Q: What surface does this antibody Fv cover on its target, the DUF1659 domain-containing protein of Peptococcus simiae?

Target: MALTLKSKRLRVAMNVGEDAKGKKRIRSRSFANINFDANESQLHSACTAVASLLTGSPDEFSLVTENVLTAG

Starting Fv: VH: QVQLLESGGKLVKPGGSLRLSCAASGFTISSNIMIWIRQAPGKGLEWISYILPGGDVTIYADSLMGRFTISRDNAKNSLYLQMNSLRTEDTAVYYCARIRPYKLRSGNYKPNLDHWGQGTLVTVSS VL: DIVMTQSPLSLPVTPGEPASISCRSSQSLVDSDGNTYLEWYLQKPGQSPQLLIYLVSKRFSGVPDRFSGSGSGTDFTLKISRVEAEDAGVYYCMQTYDFLLTFGGGTKVEIK

Modelled complex:
């Protein structure tokens, strides 16, 4: 059994203020087609760079991966 | 003075490969977000790929279907675009550009495409 | 991606007359800070694009006051009050609302 990486996607969640009721507003953006070679430190730095050019302040950075499970 | 110069564009047959280069001077590409943008004949501008500072993280447009690879050589202060499995719809002038953050009165930063190269023509035709 | 749609595709203009170019975005470009992130670029023949207008209506340094931008939300207009020969080229709108930048299809201004 083997896991074969199929895709990587970064999710950058930004706190963009509060709604009329005082609840925190989160706007998320996902960036697909990320190179497979990047390690976690590089990915975090990339999310920070992307977040620095978006309105609001960073709330959460996520790495989403899809893997194919094969009989290997 | 900031300058960007693309090179490597030429006539290539469908299915072929080609590597474009972008030589930078007047700034350090490793410290900047760099982008490839293309313009097909008679069409508008289309972003292709980004490369982020401080690492080799890259983002590609969905339309490329994994055929292109952006990279940089910090020692040569140069940006590259490796294009594989070329199709006739890839015919375009290819530009490299620098994204520079600019600060707003609100304190937020936004991207600014402040410098572009002159472009290099890639023609994909049988 | 945010789709930017421009009209017209081609705009022949007599020197000294006004020109008007429209741009529409597939979603509002008003961000949480209250700003609207729409820019206009001019690509003169044989040159790379150059910034004209940012934040809908603010002229970039050195841009003549005959250029003005307006609009709201999703609908934007660039106006040239009196077109000069040097204004020939392709005009693009672009959004900086999102990290991934997208452009309109362009409007070619031709001097008759």

A: It covers a helical face from Q42 to L53, the loop holding T55, the strand residues R27, R29 and F31, and the N33 to N35 loop. Binder residues are marked heavy or light, and unmarked ones are the target's. Numbering is sequential along each chain, not an antibody scheme. All structures and binding outcomes here are computed predictions, not measurements.

Q: With the starting Fv as the parent, what does heavy D56T/V57T/T58D do?

A: Predicted binding is much weaker. In the parent's CDR-H2, heavy D56 and T58 hydrogen-bond to N35, while heavy V57 rests on Q42, L43 and A46. The mutant shifts and loses those contacts, along with the bonds to N33. Heavy T56 reaches A38 and Q42, but that apparently cannot compensate.

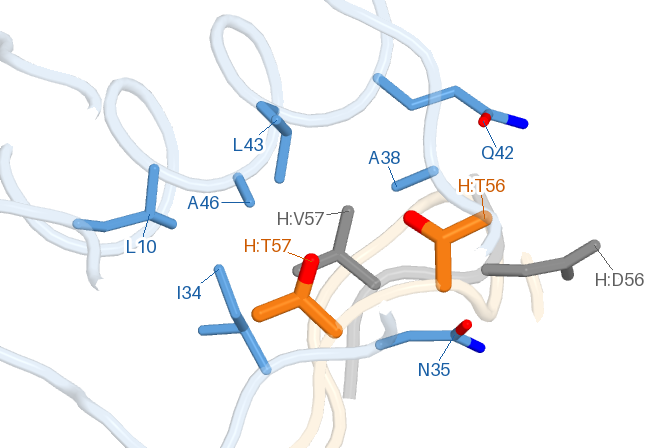
Heavy V57T and D56T near N35, Q42 and A46, with old side chains gray, new ones orange and target residues blue. The close-ups each come from a single predicted structure, whose polar contacts are dashed; the description keeps to bonds found in a majority of the models.

Q: What about heavy G55N with light Y37N/Y97R?

A: This mutant is expected to be a far weaker binder, with no reliable pose. Heavy G55 and light Y37 only graze the target, but light Y97 hydrogen-bonds to R27. An arginine there may repel R27.

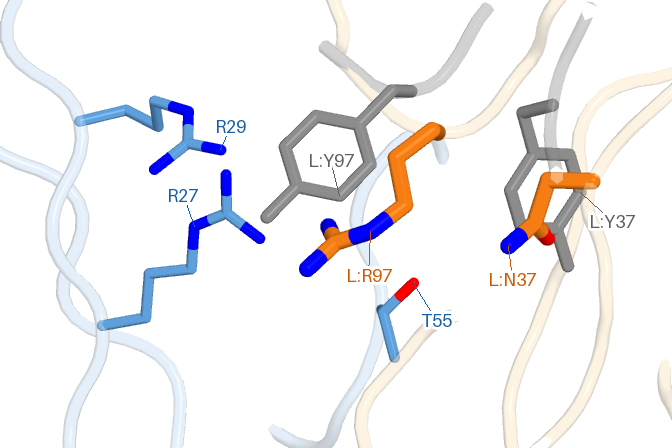
Light Y97R and Y37N with R27, R29 and T55.

Q: And heavy T58V with light D31Y/F99W?

A: It is predicted to bind far worse, and its placement is uncertain. Valine lacks the hydroxyl that heavy T58 offers N35, and tyrosine lacks the charge that pairs light D31 with R27. Tryptophan may also crowd the site of light F99 against F31, V50 and L53.

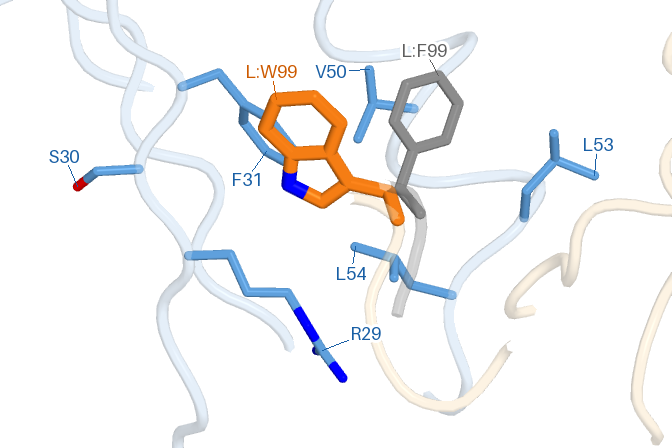
Light F99W, laid onto the parent's pose, with F31, V50 and L53.

Q: How does heavy N108I with light Y97Q/L100I fare?

A: Predicted binding is far weaker, with no trustworthy pose. Heavy N108 only brushes T55 and G56, so likelier causes are disturbing the light Y97 bond to R27 or reshaping light L100 against F31.

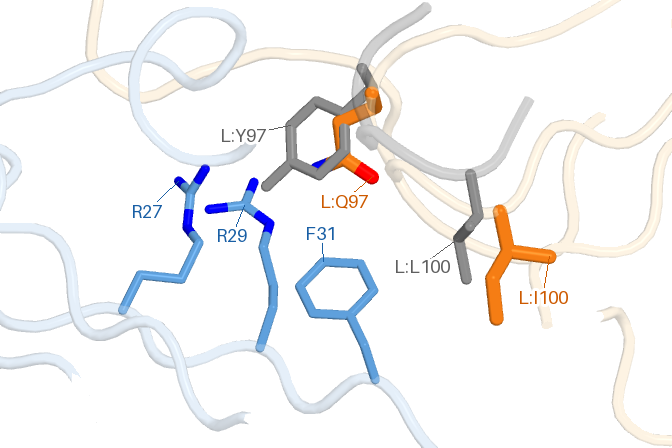
Light Y97Q and L100I, laid onto the parent's pose, with R27, R29 and F31.

Q: What happens with light Y97W/D98A/F99W?

A: These CDR-L3 edits are predicted to destabilize the complex greatly, leaving its arrangement unresolved. Alanine cannot keep the light D98 salt bridge to R29, and the tryptophans add bulk near R27 and F31. Either could be responsible.

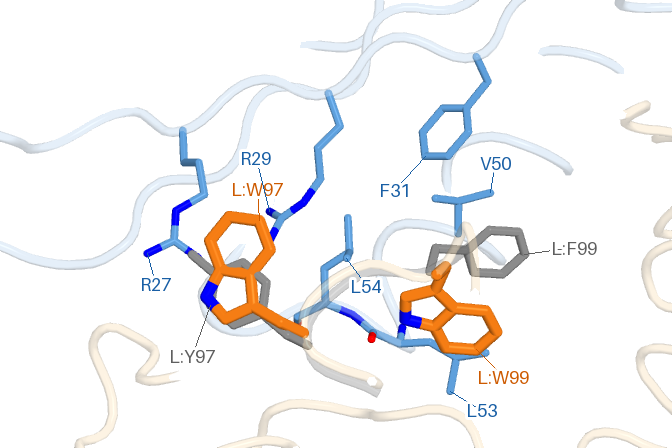
Light F99W and Y97W, laid onto the parent's pose, with R27, F31 and L53.

Q: And heavy G55T/T58Q with light F99I?

A: It is predicted to bind worse. Light I99 still touches F31, V50 and L53, and heavy T55 gains contact with Q42. Heavy Q58 keeps the backbone bond to N35 but loses the side-chain one. That loss, or the missing aromatic ring, may explain the decline.

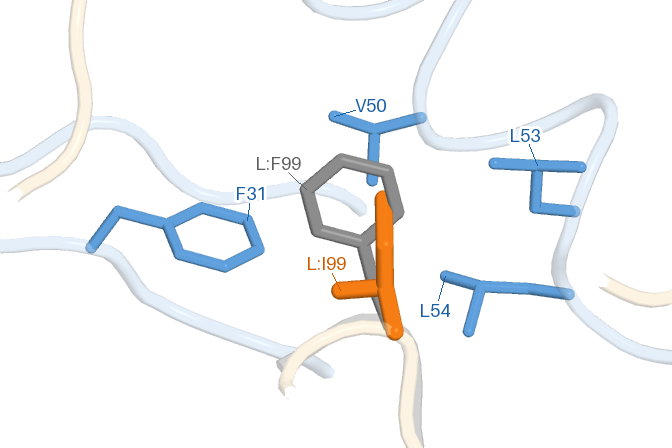
Light F99I with F31, V50, L53 and L54.

Q: What does heavy V57K/P101L/K110D give?

A: A much weaker binder is expected, with no dependable pose. Lysine brings charge to where heavy V57 meets L43 and A46, which is plausibly costly. The CDR-H3 edits also alter heavy P101, which lies on L53, and reverse the charge of heavy K110, which bonds to T55.

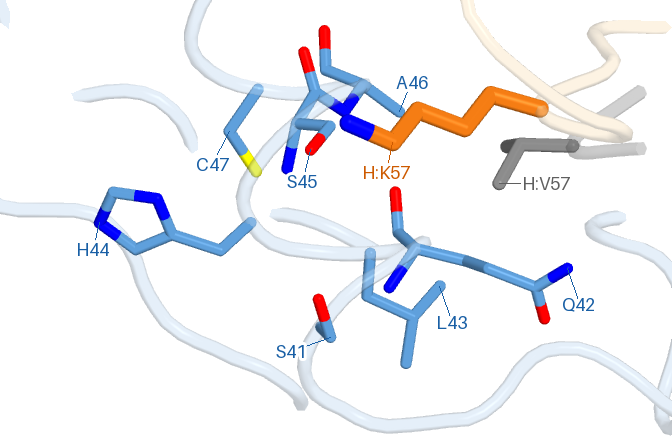
Heavy V57K, laid onto the parent's pose, with Q42, L43 and A46.

Q: How about heavy T58Q/K110S with light D31R?

A: Predicted binding is far weaker, and no convincing pose emerges. Light D31R turns a salt bridge with R27 into possible repulsion, while the heavy edits change the side chains that bond to N35 and T55.

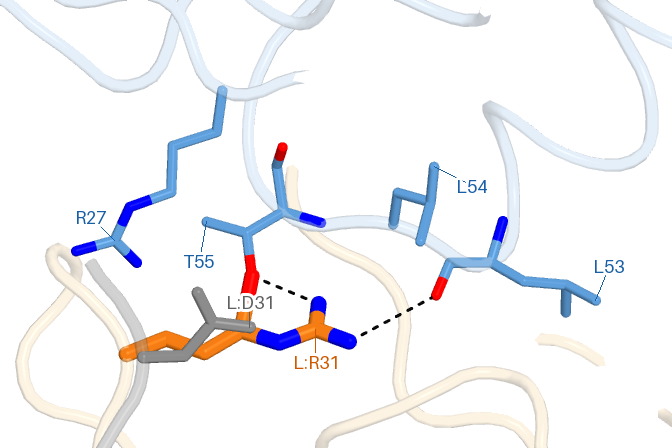
Light D31R with R27 and T55.

Q: What comes of heavy Y109Q with light D33N/Y37F?

A: Predicted binding is stronger, and this mutant becomes the parent. Heavy Q109 only skims S52, and the edited light residues, formerly beside T55, make no lasting contact. The pose shifts, bringing heavy I33 and Y50 onto L53 and heavy L52 onto A49. Heavy V57 leaves L43 and A46, and heavy T58 loses its backbone bond to N35. The new helix packing may explain the gain, but no single edit can be credited.

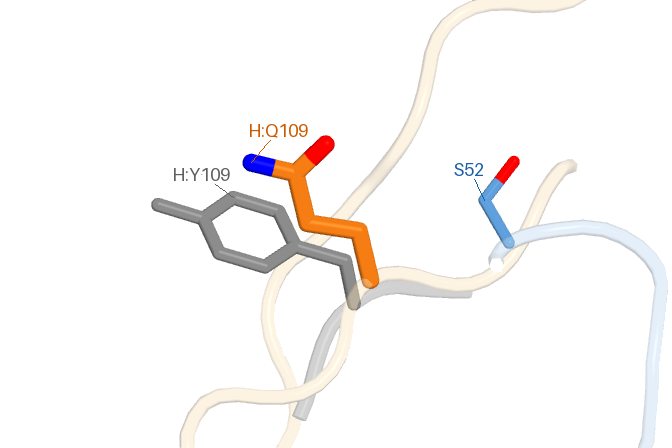
Heavy Y109Q near S52, with the old binder laid onto the new pose.

Q: From that parent, what does heavy Y50R/L52F with light Y97W do?

A: It is expected to be a far weaker binder, without a credible pose. Arginine puts charge where heavy Y50 meets nonpolar L53, and phenylalanine may be too large where heavy L52 meets A49 and V50. Light Y97, now lying against T55 and bonding to it through the backbone, also grows.

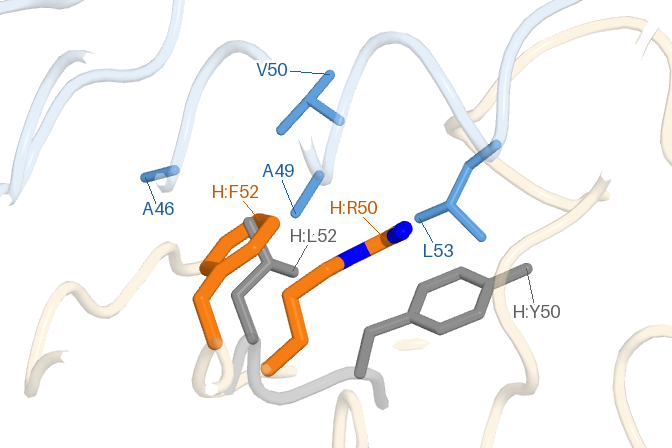
Heavy L52F and Y50R with A49, V50 and L53.

Q: And heavy D56E/P111D with light D31E?

A: Predicted binding is about the same, so the parent stays. Heavy E56 keeps the backbone bond to N35 and reaches Q42 and A46, but gives up the side-chain bond. Heavy D111 gains a hydrogen bond to S52, perhaps offsetting that. Light D31 only grazes T55 in this pose, and glutamate adds little.

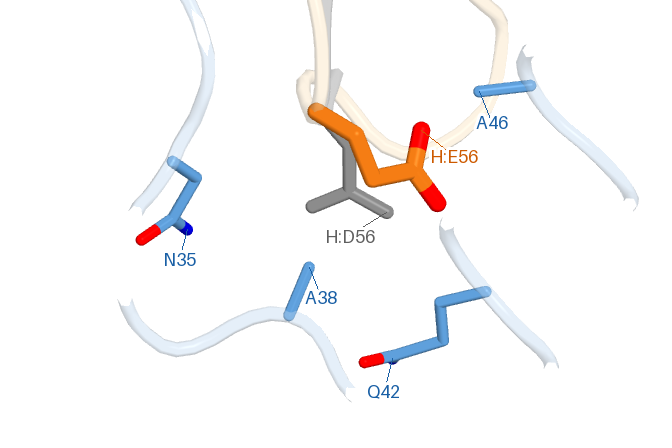
Heavy D56E with N35, A38, Q42 and A46.

Q: What about heavy L52I/P111I with light F60A?

A: The mutant is predicted to bind better and becomes the parent. Heavy I52 adds A46 to its contacts with A49 and V50. Heavy I111 sits against S52 and L53, which proline scarcely reached. Nearby, heavy I33 gains A49, heavy N108 gains S57, and heavy K110 bonds to the L53 backbone. Light position 60 has no steady contact either way. Fuller nonpolar coverage of the helix is the likely reason, though the edits are not separated.

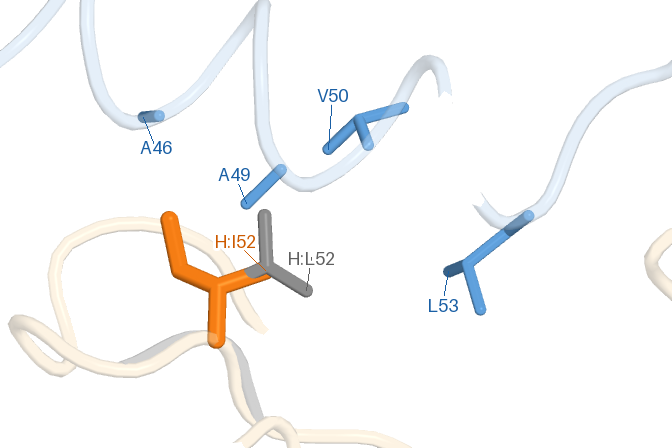
Heavy L52I with A46, A49, V50 and L53.

Q: How does heavy S31D/R105P/Q109P fare?

A: It is predicted to destabilize the complex substantially. None of these positions has a firm target contact, so the effect seems indirect, perhaps from prolines distorting CDR-H3. Heavy I52 loses A49 and heavy D56 loses its bonds to N35, while heavy G55 picks up N35 and heavy V57 meets F31 and I34.

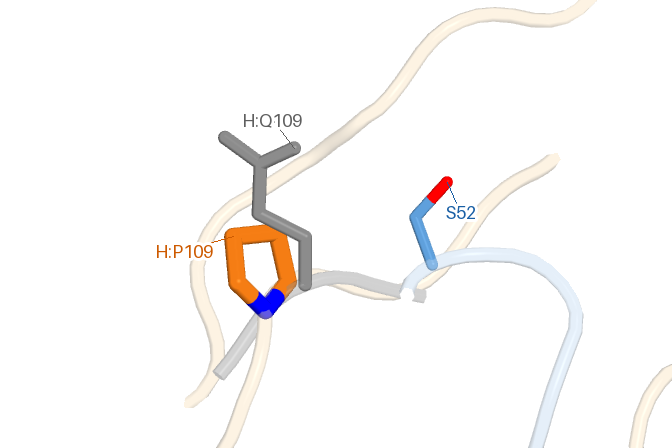
Heavy Q109P near S52.

Q: And heavy K103R with light T96V/F99Y?

A: Predicted binding is essentially unchanged, and the parent is kept. Heavy position 103 stays clear of the target, and light position 96 remains marginal. Light Y99 still covers F31, L53 and L54, trading contact with R29 for a backbone bond to L53. A similarly sized ring appears tolerated.

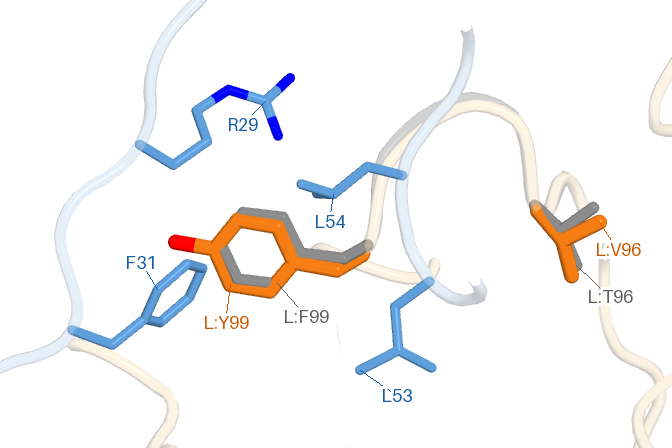
Light F99Y and T96V with R29, F31, L53 and L54.

Q: What does heavy Y50R/I59P with light F99W do?

A: It is predicted to bind much worse, with no secure pose. All three parent residues help cover F31 or L53. Charge at heavy 50, a backbone constraint at heavy 59 or bulk at light 99 could each spoil that packing.

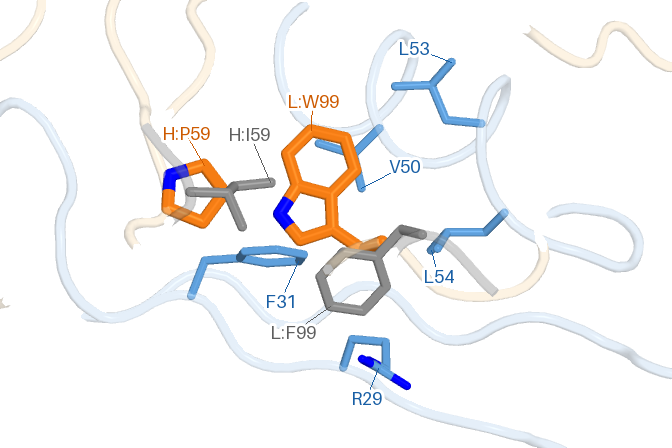
Light F99W and heavy I59P with F31, L53 and L54.

Q: What about heavy Y50P with light D31I/Y97H?

A: Predicted binding is far weaker, and the pose is undetermined. Proline removes the heavy Y50 ring from L53 and may distort its strand. Histidine offers T55 a smaller ring than light Y97 does, while light D31 has little contact to lose.

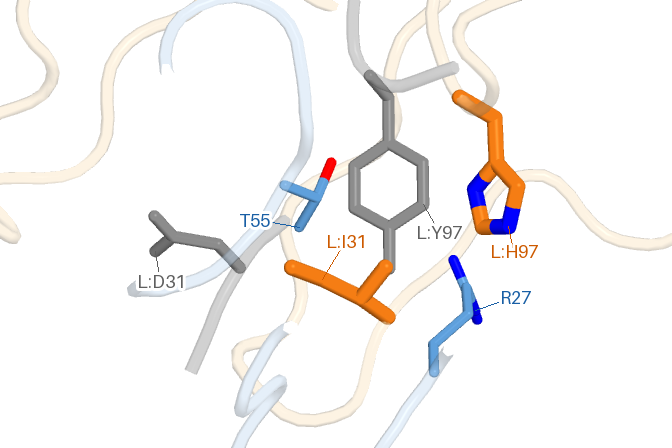
Light Y97H and D31I with R27 and T55.

Q: Which design is best overall?

A: The one carrying heavy L52I/Y109Q/P111I and light D33N/Y37F/F60A. It is predicted to bind far better than the starting Fv, with a confidently modelled interface.

Final Fv: VH: QVQLLESGGKLVKPGGSLRLSCAASGFTISSNIMIWIRQAPGKGLEWISYIIPGGDVTIYADSLMGRFTISRDNAKNSLYLQMNSLRTEDTAVYYCARIRPYKLRSGNQKINLDHWGQGTLVTVSS VL: DIVMTQSPLSLPVTPGEPASISCRSSQSLVDSNGNTFLEWYLQKPGQSPQLLIYLVSKRASGVPDRFSGSGSGTDFTLKISRVEAEDAGVYYCMQTYDFLLTFGGGTKVEIK

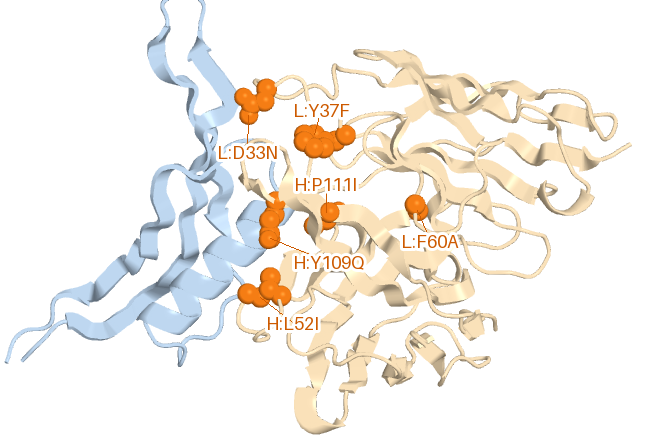
The whole final complex, with the target pale blue, the binder pale orange and side chains that differ from the start as orange spheres.

Q: What does this target want from a binder?

A: The predictions favor nonpolar coverage of the helix at A46, A49, V50 and L53, supplied by isoleucines at heavy 33, 52 and 111 and the ring of heavy Y50. Heavy I59 covers F31, and a phenylalanine or tyrosine at light 99 spans F31, L53 and L54.

Polar contacts surround that core. Heavy D56 bonds to N35, and heavy T58 pairs with the N33 backbone. Heavy K110 reaches the L53 and L54 backbone, and heavy N108 reaches G56 and S57. Light Y97 holds T55, and acidic light D98 pairs with R29.

The predictions disfavor positive charge facing R27 or the helix, tryptophan at light 99, replacing light Y97 or heavy Y50, and new prolines in the heavy CDRs. Each of these edits comes with others, so the individual cautions remain inferences.